Sequence changes in a three-helix-face minibinder against Lon N-terminal domain-containing protein

Target, Lon N-terminal domain-containing protein: MSAVLHWSMAASPMFPLGSVLFPFMPIPLRVFEPRYLTMVGRLLDEDEPGFEFGVVLIERGPEAGGGDERASVGTMARLVSVAAGADGLLIVGLGTRRFTVERWIDEDPYPRAELSMLPDLEWSEELAALRAEAEAVVRRAIARVTESESGSESGSQSEDDIELSEDPGTAVWQLAAIAPLGEYDRYTLVKSTSMEDLLRRLIGLVLEAEVLWSAE
Starting minibinder, 91 residues: MTREEKIEKIKESIKEFIDSEGLTNKEKLDFAKSSKNMFILAPKSDMFLEQAEIILELIEKEPANEDVKEVEKKEAVDAFKEAVKEYKKEQ

The binder covers a largely hydrophobic patch on the target. Strand residues Phe24, Met25, Pro26, Pro28, Val80, Leu90, Val92 and Leu94 form its floor, and Ile142, Ile162 and Ile178 line a second greasy area beside it. Along one edge runs an acidic loop containing Asp161, Glu163, Glu166 and Asp167. In the starting design, binder helix 2 spans much of this site, while helices 1 and 3 rest on the strands. Structures and verdicts alike are computed, not measured: each statement about binding is a prediction resting on a score for a modelled interface. Each variant is compared with the parent, the best design so far.

The first variant combines serine 13 to isoleucine, phenylalanine 31 to methionine and leucine 41 to isoleucine. In the parent, Ser13 of helix 1 lies against target Leu44. On helix 2, Phe31 covers Pro26, Val92 and Leu94, and Leu41 sits among Ile142, Ile162 and Ile178. From what the model says, the three substitutions together likely diminish binding, and the parent stays. The model settles on no reliable placement, so no new contacts can be read. Loss of the aromatic ring at 31 may contribute.

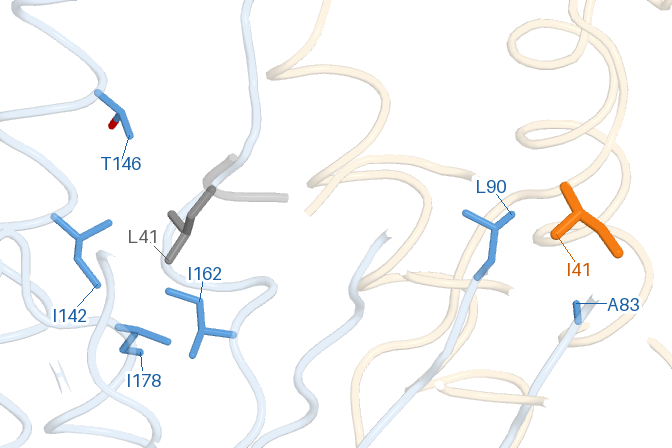
Close-up of leucine 41 to isoleucine, laid onto the earlier design's pose, with the old side chain gray, the new one orange and target residues including Ile142, Ile162 and Ile178 blue. Only one of the repeated predictions is pictured each time, with dashes for its possible hydrogen bonds; the text counts only contacts that most of the models share.

The next variant carries serine 13 to aspartate, lysine 33 to glycine and leucine 58 to arginine. Lys33, on helix 2, packs against target Glu163 and hydrogen-bonds to the backbone of Leu164; Leu58, on helix 3, covers Val80; Ser13 again touches Leu44. With these substitutions, this binder is predicted to grip the target worse, and the parent is kept. The placement is too uncertain to show replacement contacts. Glycine offers neither charge nor side-chain hydrogen bond beside the acidic loop, a plausible part of the loss.

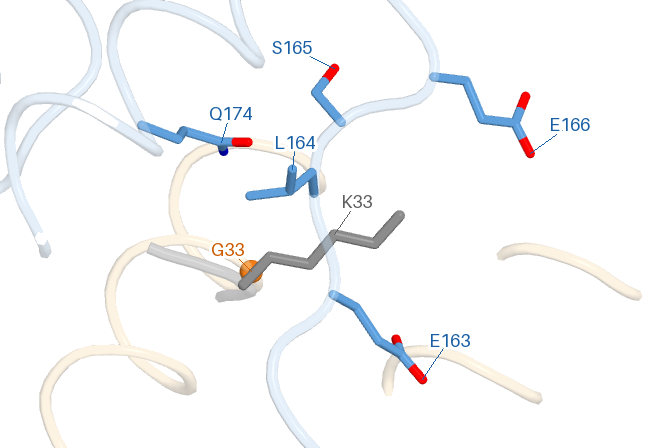
Close-up of lysine 33 to glycine, with target residues including Glu163, Leu164 and Glu166.

Another variant has isoleucine 14 to tyrosine, aspartate 30 to histidine and isoleucine 40 to histidine. Ile14 of helix 1 packs on target Leu44 and Val82. On helix 2, Asp30 hydrogen-bonds to Ser165, and Ile40 lies against Asp161 and Ile162. Probably, this combination leaves the binder binding the target much less tightly, so the parent is unchanged. The modelled pose is unreliable. Polar histidine at 40 likely suits Ile162 less well than isoleucine does.

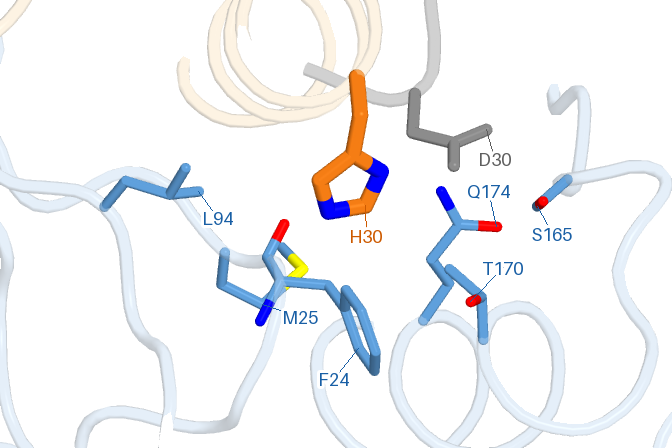
Close-up of aspartate 30 to histidine, laid onto the earlier design's pose, with target residues including Ser165, Thr170 and Gln174.

Arginine 3 to lysine, asparagine 37 to histidine and isoleucine 55 to aspartate come next. Arg3, on helix 1, hydrogen-bonds to the backbone of target Phe32. Asn37, on helix 2, packs on Ile162 and hydrogen-bonds to the backbone of Glu163. Ile55, on helix 3, covers Val92. From what the model says, these substitutions likely diminish binding by a wide margin, and the parent remains. No trustworthy pose emerges. A charged aspartate facing hydrophobic Val92 is one likely cost.

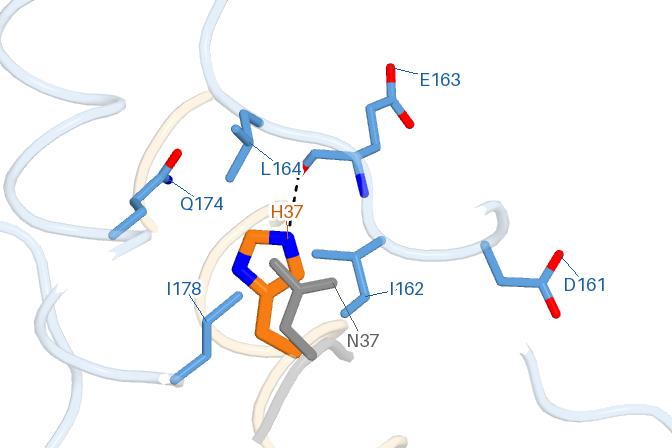
Close-up of asparagine 37 to histidine, with target residues including Ile162, Glu163 and Leu164.

The following variant joins isoleucine 10 to glutamate, glutamate 50 to methionine and isoleucine 55 to lysine. Ile10, on helix 1, touches target Gly41 and Leu89; Glu50 and Ile55, on helix 3, rest on Leu90 and Val92 respectively. With this set, the binder is predicted to grip the target worse, and the parent stands. The new contacts cannot be read with confidence. Two charged side chains replace hydrophobic ones here, which probably outweighs anything methionine adds.

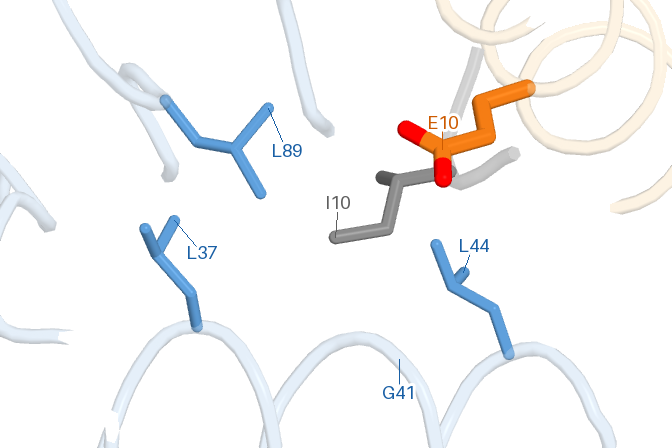
Close-up of isoleucine 10 to glutamate, with target residues Leu37, Gly41, Leu44 and Leu89.

Serine 34 to asparagine is then joined by leucine 58 to glutamine and glutamate 90 to aspartate. Ser34, on helix 2, packs on target Met25 and hydrogen-bonds to Gln174 and to the backbone of Phe24. Leu58 covers Val80, and Glu90, on helix 4, lightly touches Ser154. Probably, the combination leaves the binder binding the target about as tightly, and it is not carried forward. Asn34 keeps both hydrogen bonds and also packs on Pro26 and Gln174, whereas Gln58 and Asp90 find no steady partner. Helix 3 loses contacts with Pro28 and Leu90, so gains and losses may offset.

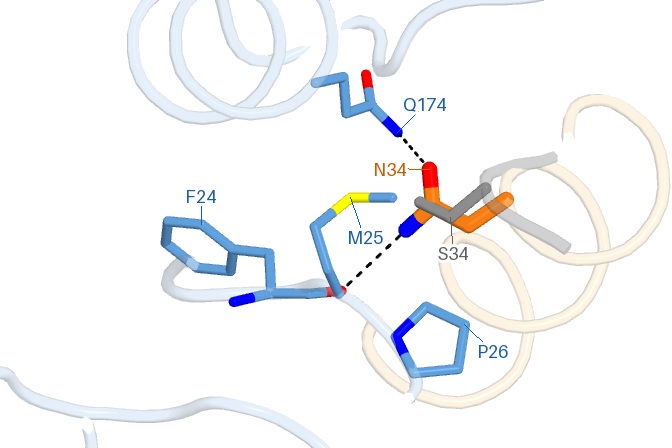
Close-up of serine 34 to asparagine, with target residues Phe24, Met25, Pro26 and Gln174.

In a further variant, arginine 3 to histidine, serine 34 to proline and glutamate 90 to tyrosine replace the same parent residues already described: the Phe32 backbone bond, the Met25, Phe24 and Gln174 contacts, and the light touch on Ser154. From what the model says, these changes likely diminish binding, and the parent is retained. The pose is not dependable. Proline's side chain cannot hydrogen-bond, so the polar contacts of Ser34 are probably lost.

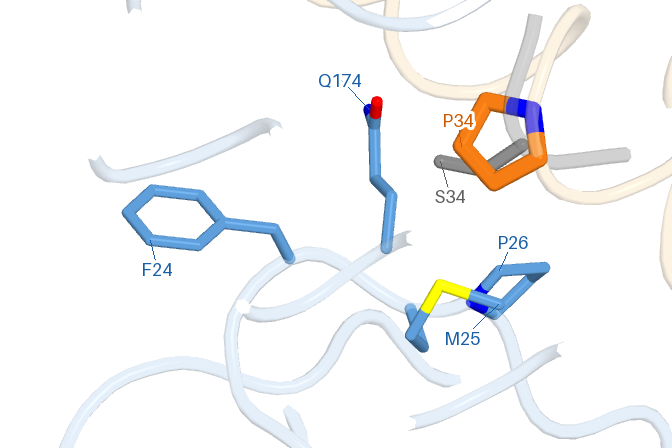
Close-up of serine 34 to proline, with target residues Phe24, Met25, Pro26 and Gln174.

Phenylalanine 31 to alanine, isoleucine 40 to glutamate and glutamine 51 to leucine are tested together. Phe31 covers target Pro26, Val92 and Leu94; Ile40 lies by Asp161 and Ile162; Gln51, on helix 3, packs on Pro28. With these, the binder is expected to grip the target worse, so the parent holds. No new contacts are clear. Alanine is much smaller than phenylalanine, and Glu40 would bring negative charge near Asp161; either may hurt.

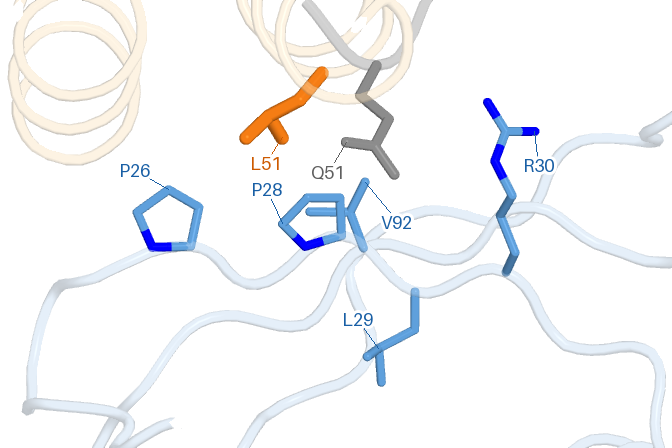
Close-up of glutamine 51 to leucine, with target residues including Pro26, Pro28 and Val92.

The next combination is isoleucine 10 to alanine, phenylalanine 17 to leucine and serine 35 to methionine. Ile10 touches target Gly41 and Leu89, Phe17 of helix 1 covers Leu44, Phe51, Leu79 and Val80, and Ser35 of helix 2 grazes Pro26. Probably, it leaves the binder binding the target about as tightly, and the parent is unchanged. Ala10 only brushes Val82 and Leu17 keeps just Phe51, but Met35 packs on Pro26 and Ile14 reaches Val80. Smaller side chains on helix 1 seem to be offset by hydrophobic contacts elsewhere.

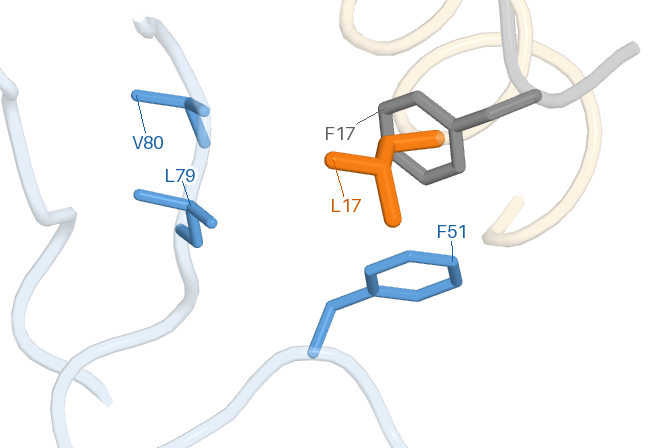
Close-up of phenylalanine 17 to leucine, the old binder laid onto the new pose, with target residues Phe51, Leu79 and Val80.

Isoleucine 54 to leucine, glutamate 62 to glutamine and lysine 74 to glutamate follow. Ile54, on helix 3, packs on target Leu90; Glu62 and Lys74 have no steady target contact. From what the model says, the trio likely enhances binding by a wide margin, and all three substitutions enter the new parent. The pose shifts: Leu54 now covers Pro28, Leu29 and Arg30, Gln62 grazes Ser81, and Glu74 still touches nothing. Lys26 gains Asp167 and a hydrogen bond to Thr170, while Ser34 loses its bond to the Phe24 backbone. The broader hydrophobic contact at 54 may help, but no variant isolates it.

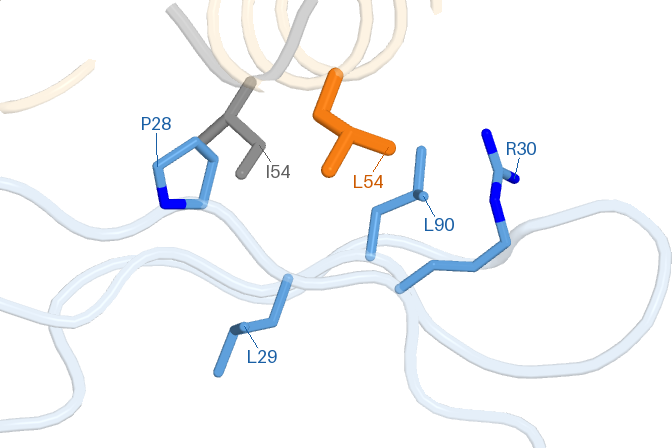
Close-up of isoleucine 54 to leucine, the old binder laid onto the new pose, with target residues Pro28, Leu29, Arg30 and Leu90.

On this parent, asparagine 25 to aspartate, serine 35 to asparagine and glutamine 62 to glutamate are combined. Asn25 has no steady target contact, Ser35 grazes Pro26, and Gln62 grazes Ser81. With them, the binder is predicted to grip the target worse, and the parent stays. Asn35 packs on Pro26 and Glu62 brushes Val82, so the listed contacts do not explain the decline.

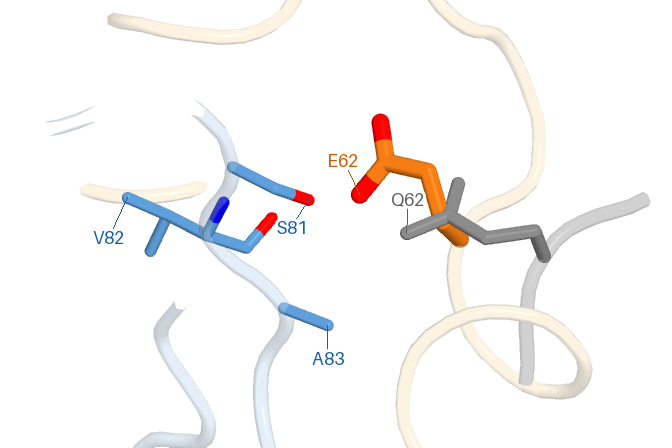
Close-up of glutamine 62 to glutamate, with target residues Ser81, Val82 and Ala83.

Serine 34 to asparagine returns with lysine 36 to methionine and lysine 44 to isoleucine. Ser34 packs on target Met25 and Pro26 and hydrogen-bonds to Gln174. Lys36 forms a salt bridge with Glu163, and Lys44, also on helix 2, forms one with Glu149 while packing on Val145 and Thr146. Probably, this set leaves the binder binding the target far less tightly, and none of it is kept. The binder adopts a different pose: Asn34 touches nothing steadily, Met36 grazes Ala84, and Ile44 lands on Val80. Losing two salt bridges plausibly contributes.

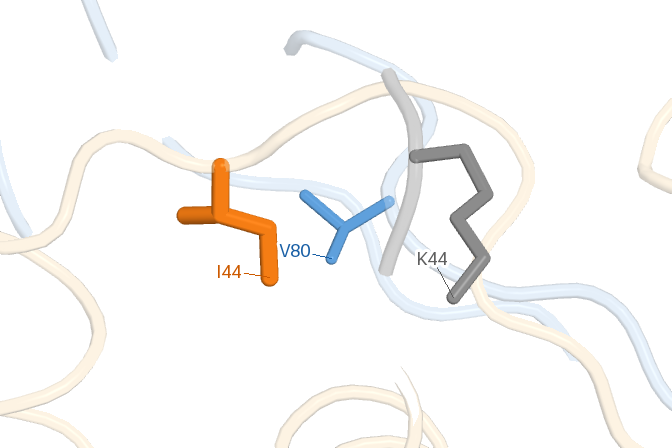
Close-up of lysine 44 to isoleucine, the old binder laid onto the new pose, with target residue Val80.

Phenylalanine 31 to leucine, lysine 44 to asparagine and methionine 47 to aspartate come together next. Phe31 now covers target Pro26 and Val92, Lys44 holds Glu149, and Met47, in a loop, packs on Arg186. From what the model says, these likely diminish binding, and the parent is retained. Leu31 keeps only Pro26, Asn44 has no steady contact, and Asp47 forms a salt bridge with Arg30. That new charge pair apparently does not repay the lost contacts.

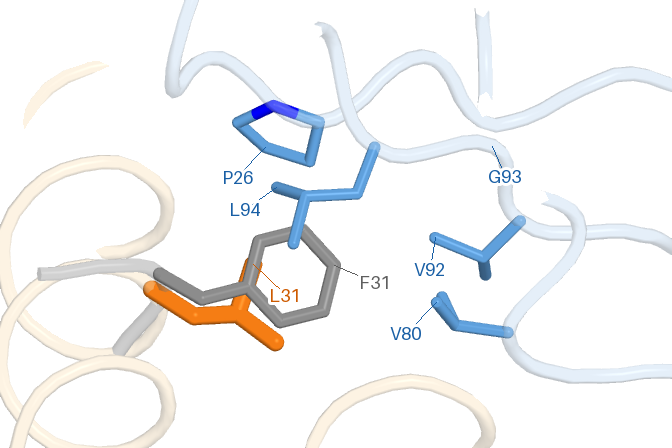
Close-up of phenylalanine 31 to leucine, with target residues including Pro26, Val80 and Val92.

Another helix 2 variant has glutamate 27 to isoleucine, lysine 36 to arginine and asparagine 37 to methionine. Glu27 forms a salt bridge with target Arg78, Lys36 pairs with Glu163, and Asn37 packs on Ile162 and hydrogen-bonds to the Glu163 backbone. With these, the binder is predicted to grip the target much worse, so the parent stands. The pose is uncertain. Arginine keeps the positive charge, but isoleucine cannot pair with Arg78, nor can methionine's side chain readily replace asparagine's hydrogen bond.

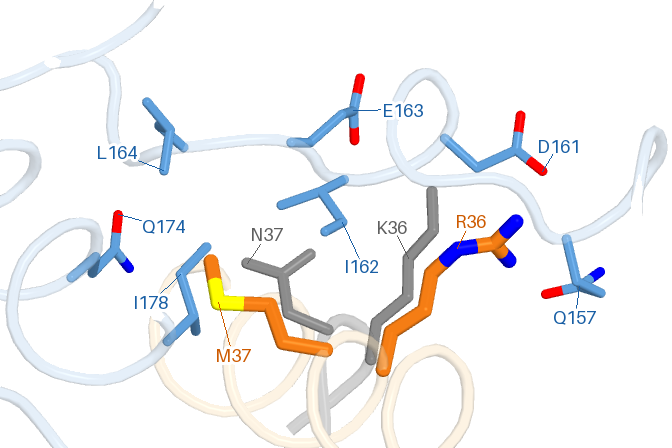
Close-up of asparagine 37 to methionine and lysine 36 to arginine, with target residues including Asp161, Ile162 and Glu163.

Serine 34 to alanine, leucine 41 to phenylalanine and glutamine 62 to arginine form the next set. Ser34 contacts target Met25, Pro26 and Gln174, Leu41 fills the space by Ile142, Ile162 and Ile178, and Gln62 grazes Ser81. Probably, the set leaves the binder binding the target far less tightly, and the parent is unchanged. Ala34 keeps only Met25; Phe41 gains Thr146 and Ser158 but loses Ile178; Arg62 touches nothing steadily. Alanine cannot supply the side-chain hydrogen bond to Gln174, a likely part of the loss.

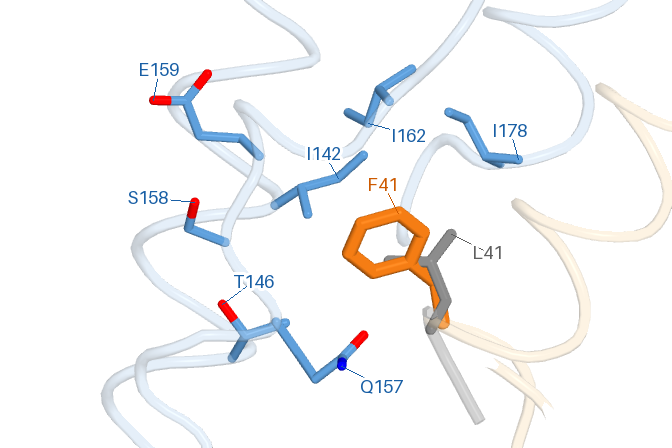
Close-up of leucine 41 to phenylalanine, with target residues including Ile142, Thr146, Ile162 and Ile178.

Glutamate 21 to leucine now accompanies serine 34 to asparagine and serine 35 to valine. Glu21, on helix 1, has no steady target contact, Ser34 holds Met25, Pro26 and Gln174, and Ser35 grazes Pro26. From what the model says, the three likely enhance binding by a wide margin, and all join the new parent. Leu21 packs on Val80 and Ser81, Asn34 keeps its hydrogen bond and adds packing on Gln174, and Val35 has no steady contact. Lys81 and Lys88 of helix 4 gain salt bridges with Asp161 and Glu163. Added hydrophobic contact and paired charges fit the prediction, though the credit stays shared.

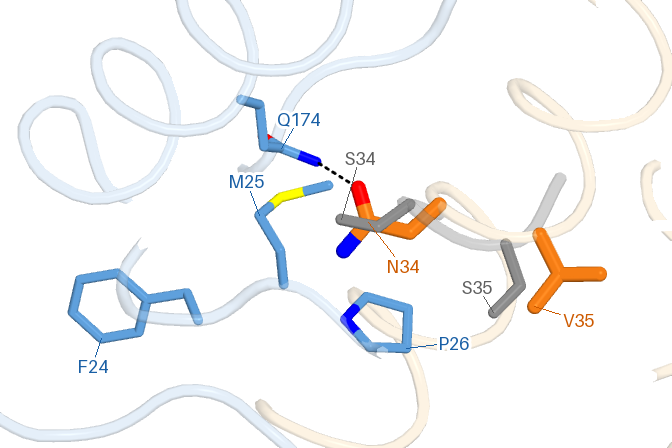
Close-up of serine 34 to asparagine and serine 35 to valine, with target residues Phe24, Met25, Pro26 and Gln174.

Phenylalanine 17 to arginine, glutamine 51 to asparagine and leucine 58 to valine are tried on that parent. Phe17 now only grazes target Ser81 and Val92, Gln51 packs on Pro28, and Leu58 covers Leu90. With these, the binder is expected to grip the target much worse, and the parent remains. Arg17 has no steady contact, Asn51 keeps Pro28, and Val58 touches Leu90 and Val92. The pose shifts and the Lys81 and Lys88 salt bridges vanish, which may matter more than the local changes.

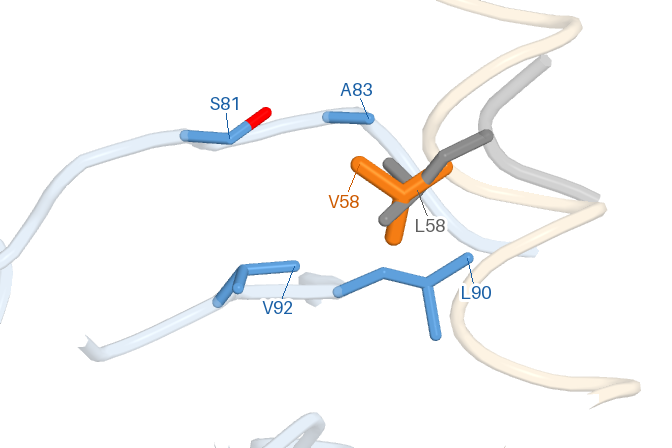
Close-up of leucine 58 to valine, with target residues Ser81, Ala83, Leu90 and Val92.

Lysine 36 to methionine and lysine 44 to isoleucine reappear, now with proline 43 to alanine. Lys36 pairs with target Glu163 and hydrogen-bonds to the Asp161 backbone, Pro43 grazes Glu149, and Lys44 packs on Val145, Thr146 and Glu149. Probably, this set leaves the binder binding the target more tightly, and all three substitutions are carried forward. Met36 still packs on Glu163, Ala43 touches nothing steadily, and Ile44 covers Thr146, Gln157 and Ser158. Met47 gains Ile178 and Pro180, while Lys26 loses Asp167 and Thr170. Extra hydrophobic packing may outweigh the lost charge pair in this pose.

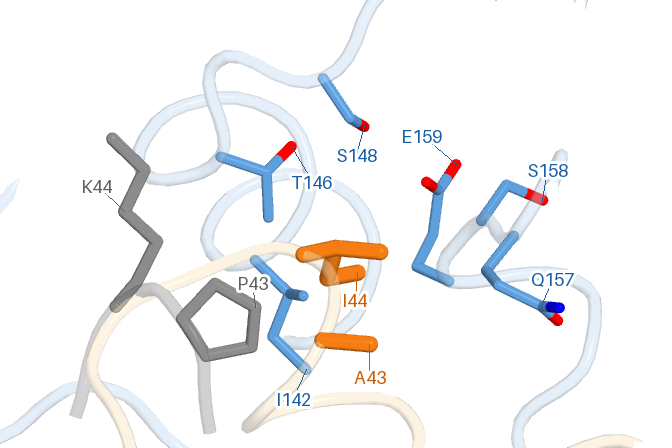
Close-up of lysine 44 to isoleucine and proline 43 to alanine, the old binder laid onto the new pose, with target residues including Thr146, Gln157 and Ser158.

This last parent is the best design overall, predicted to bind far better than the starting one.

Final design: MTREEKIEKIKESIKEFIDSLGLTNKEKLDFAKNVMNMFILAAISDMFLEQAELILELIEKQPANEDVKEVEKEEAVDAFKEAVKEYKKEQ

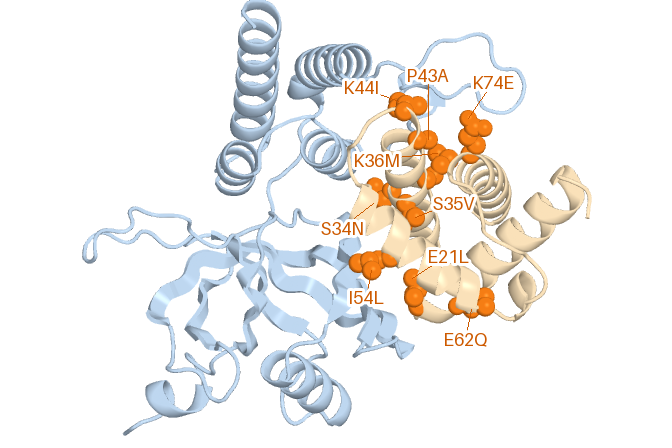
The whole final complex, target pale blue and binder pale orange, with side chains that differ from the start shown as orange spheres.

Taken together, the predictions favor a binder whose helix 2 carries the interface. Position 31 appears to want phenylalanine over Pro26 and Val92: methionine, alanine and leucine all appear in weaker variants, though never alone. Leucine at 41 suits the isoleucine-lined area, and isoleucine at 40 looks preferable to histidine or glutamate. Position 34 favors a side chain that can hydrogen-bond to Gln174; asparagine does so in the best design, but its results range from far worse to far better with its companions. Asn37, Lys33 and Asp30 supply polar contacts along the acidic loop, and Glu27 answers Arg78.

On the other helices, leucine at 21 and 54 and hydrophobic residues at 55 and 58 suit the strands. Charge at 55 is best avoided, and arginine at 58 looks unfavorable, while Lys81 and Lys88 match the target's acidic residues. Positions 36 and 44 call for caution: methionine and isoleucine there accompany both a large predicted loss and a later gain, so their value depends on the pose and the surrounding substitutions. Across the site, the predictions favor greasy side chains over the strands and isoleucines, positive charge near Asp161 and Glu163, and no buried charge without a partner.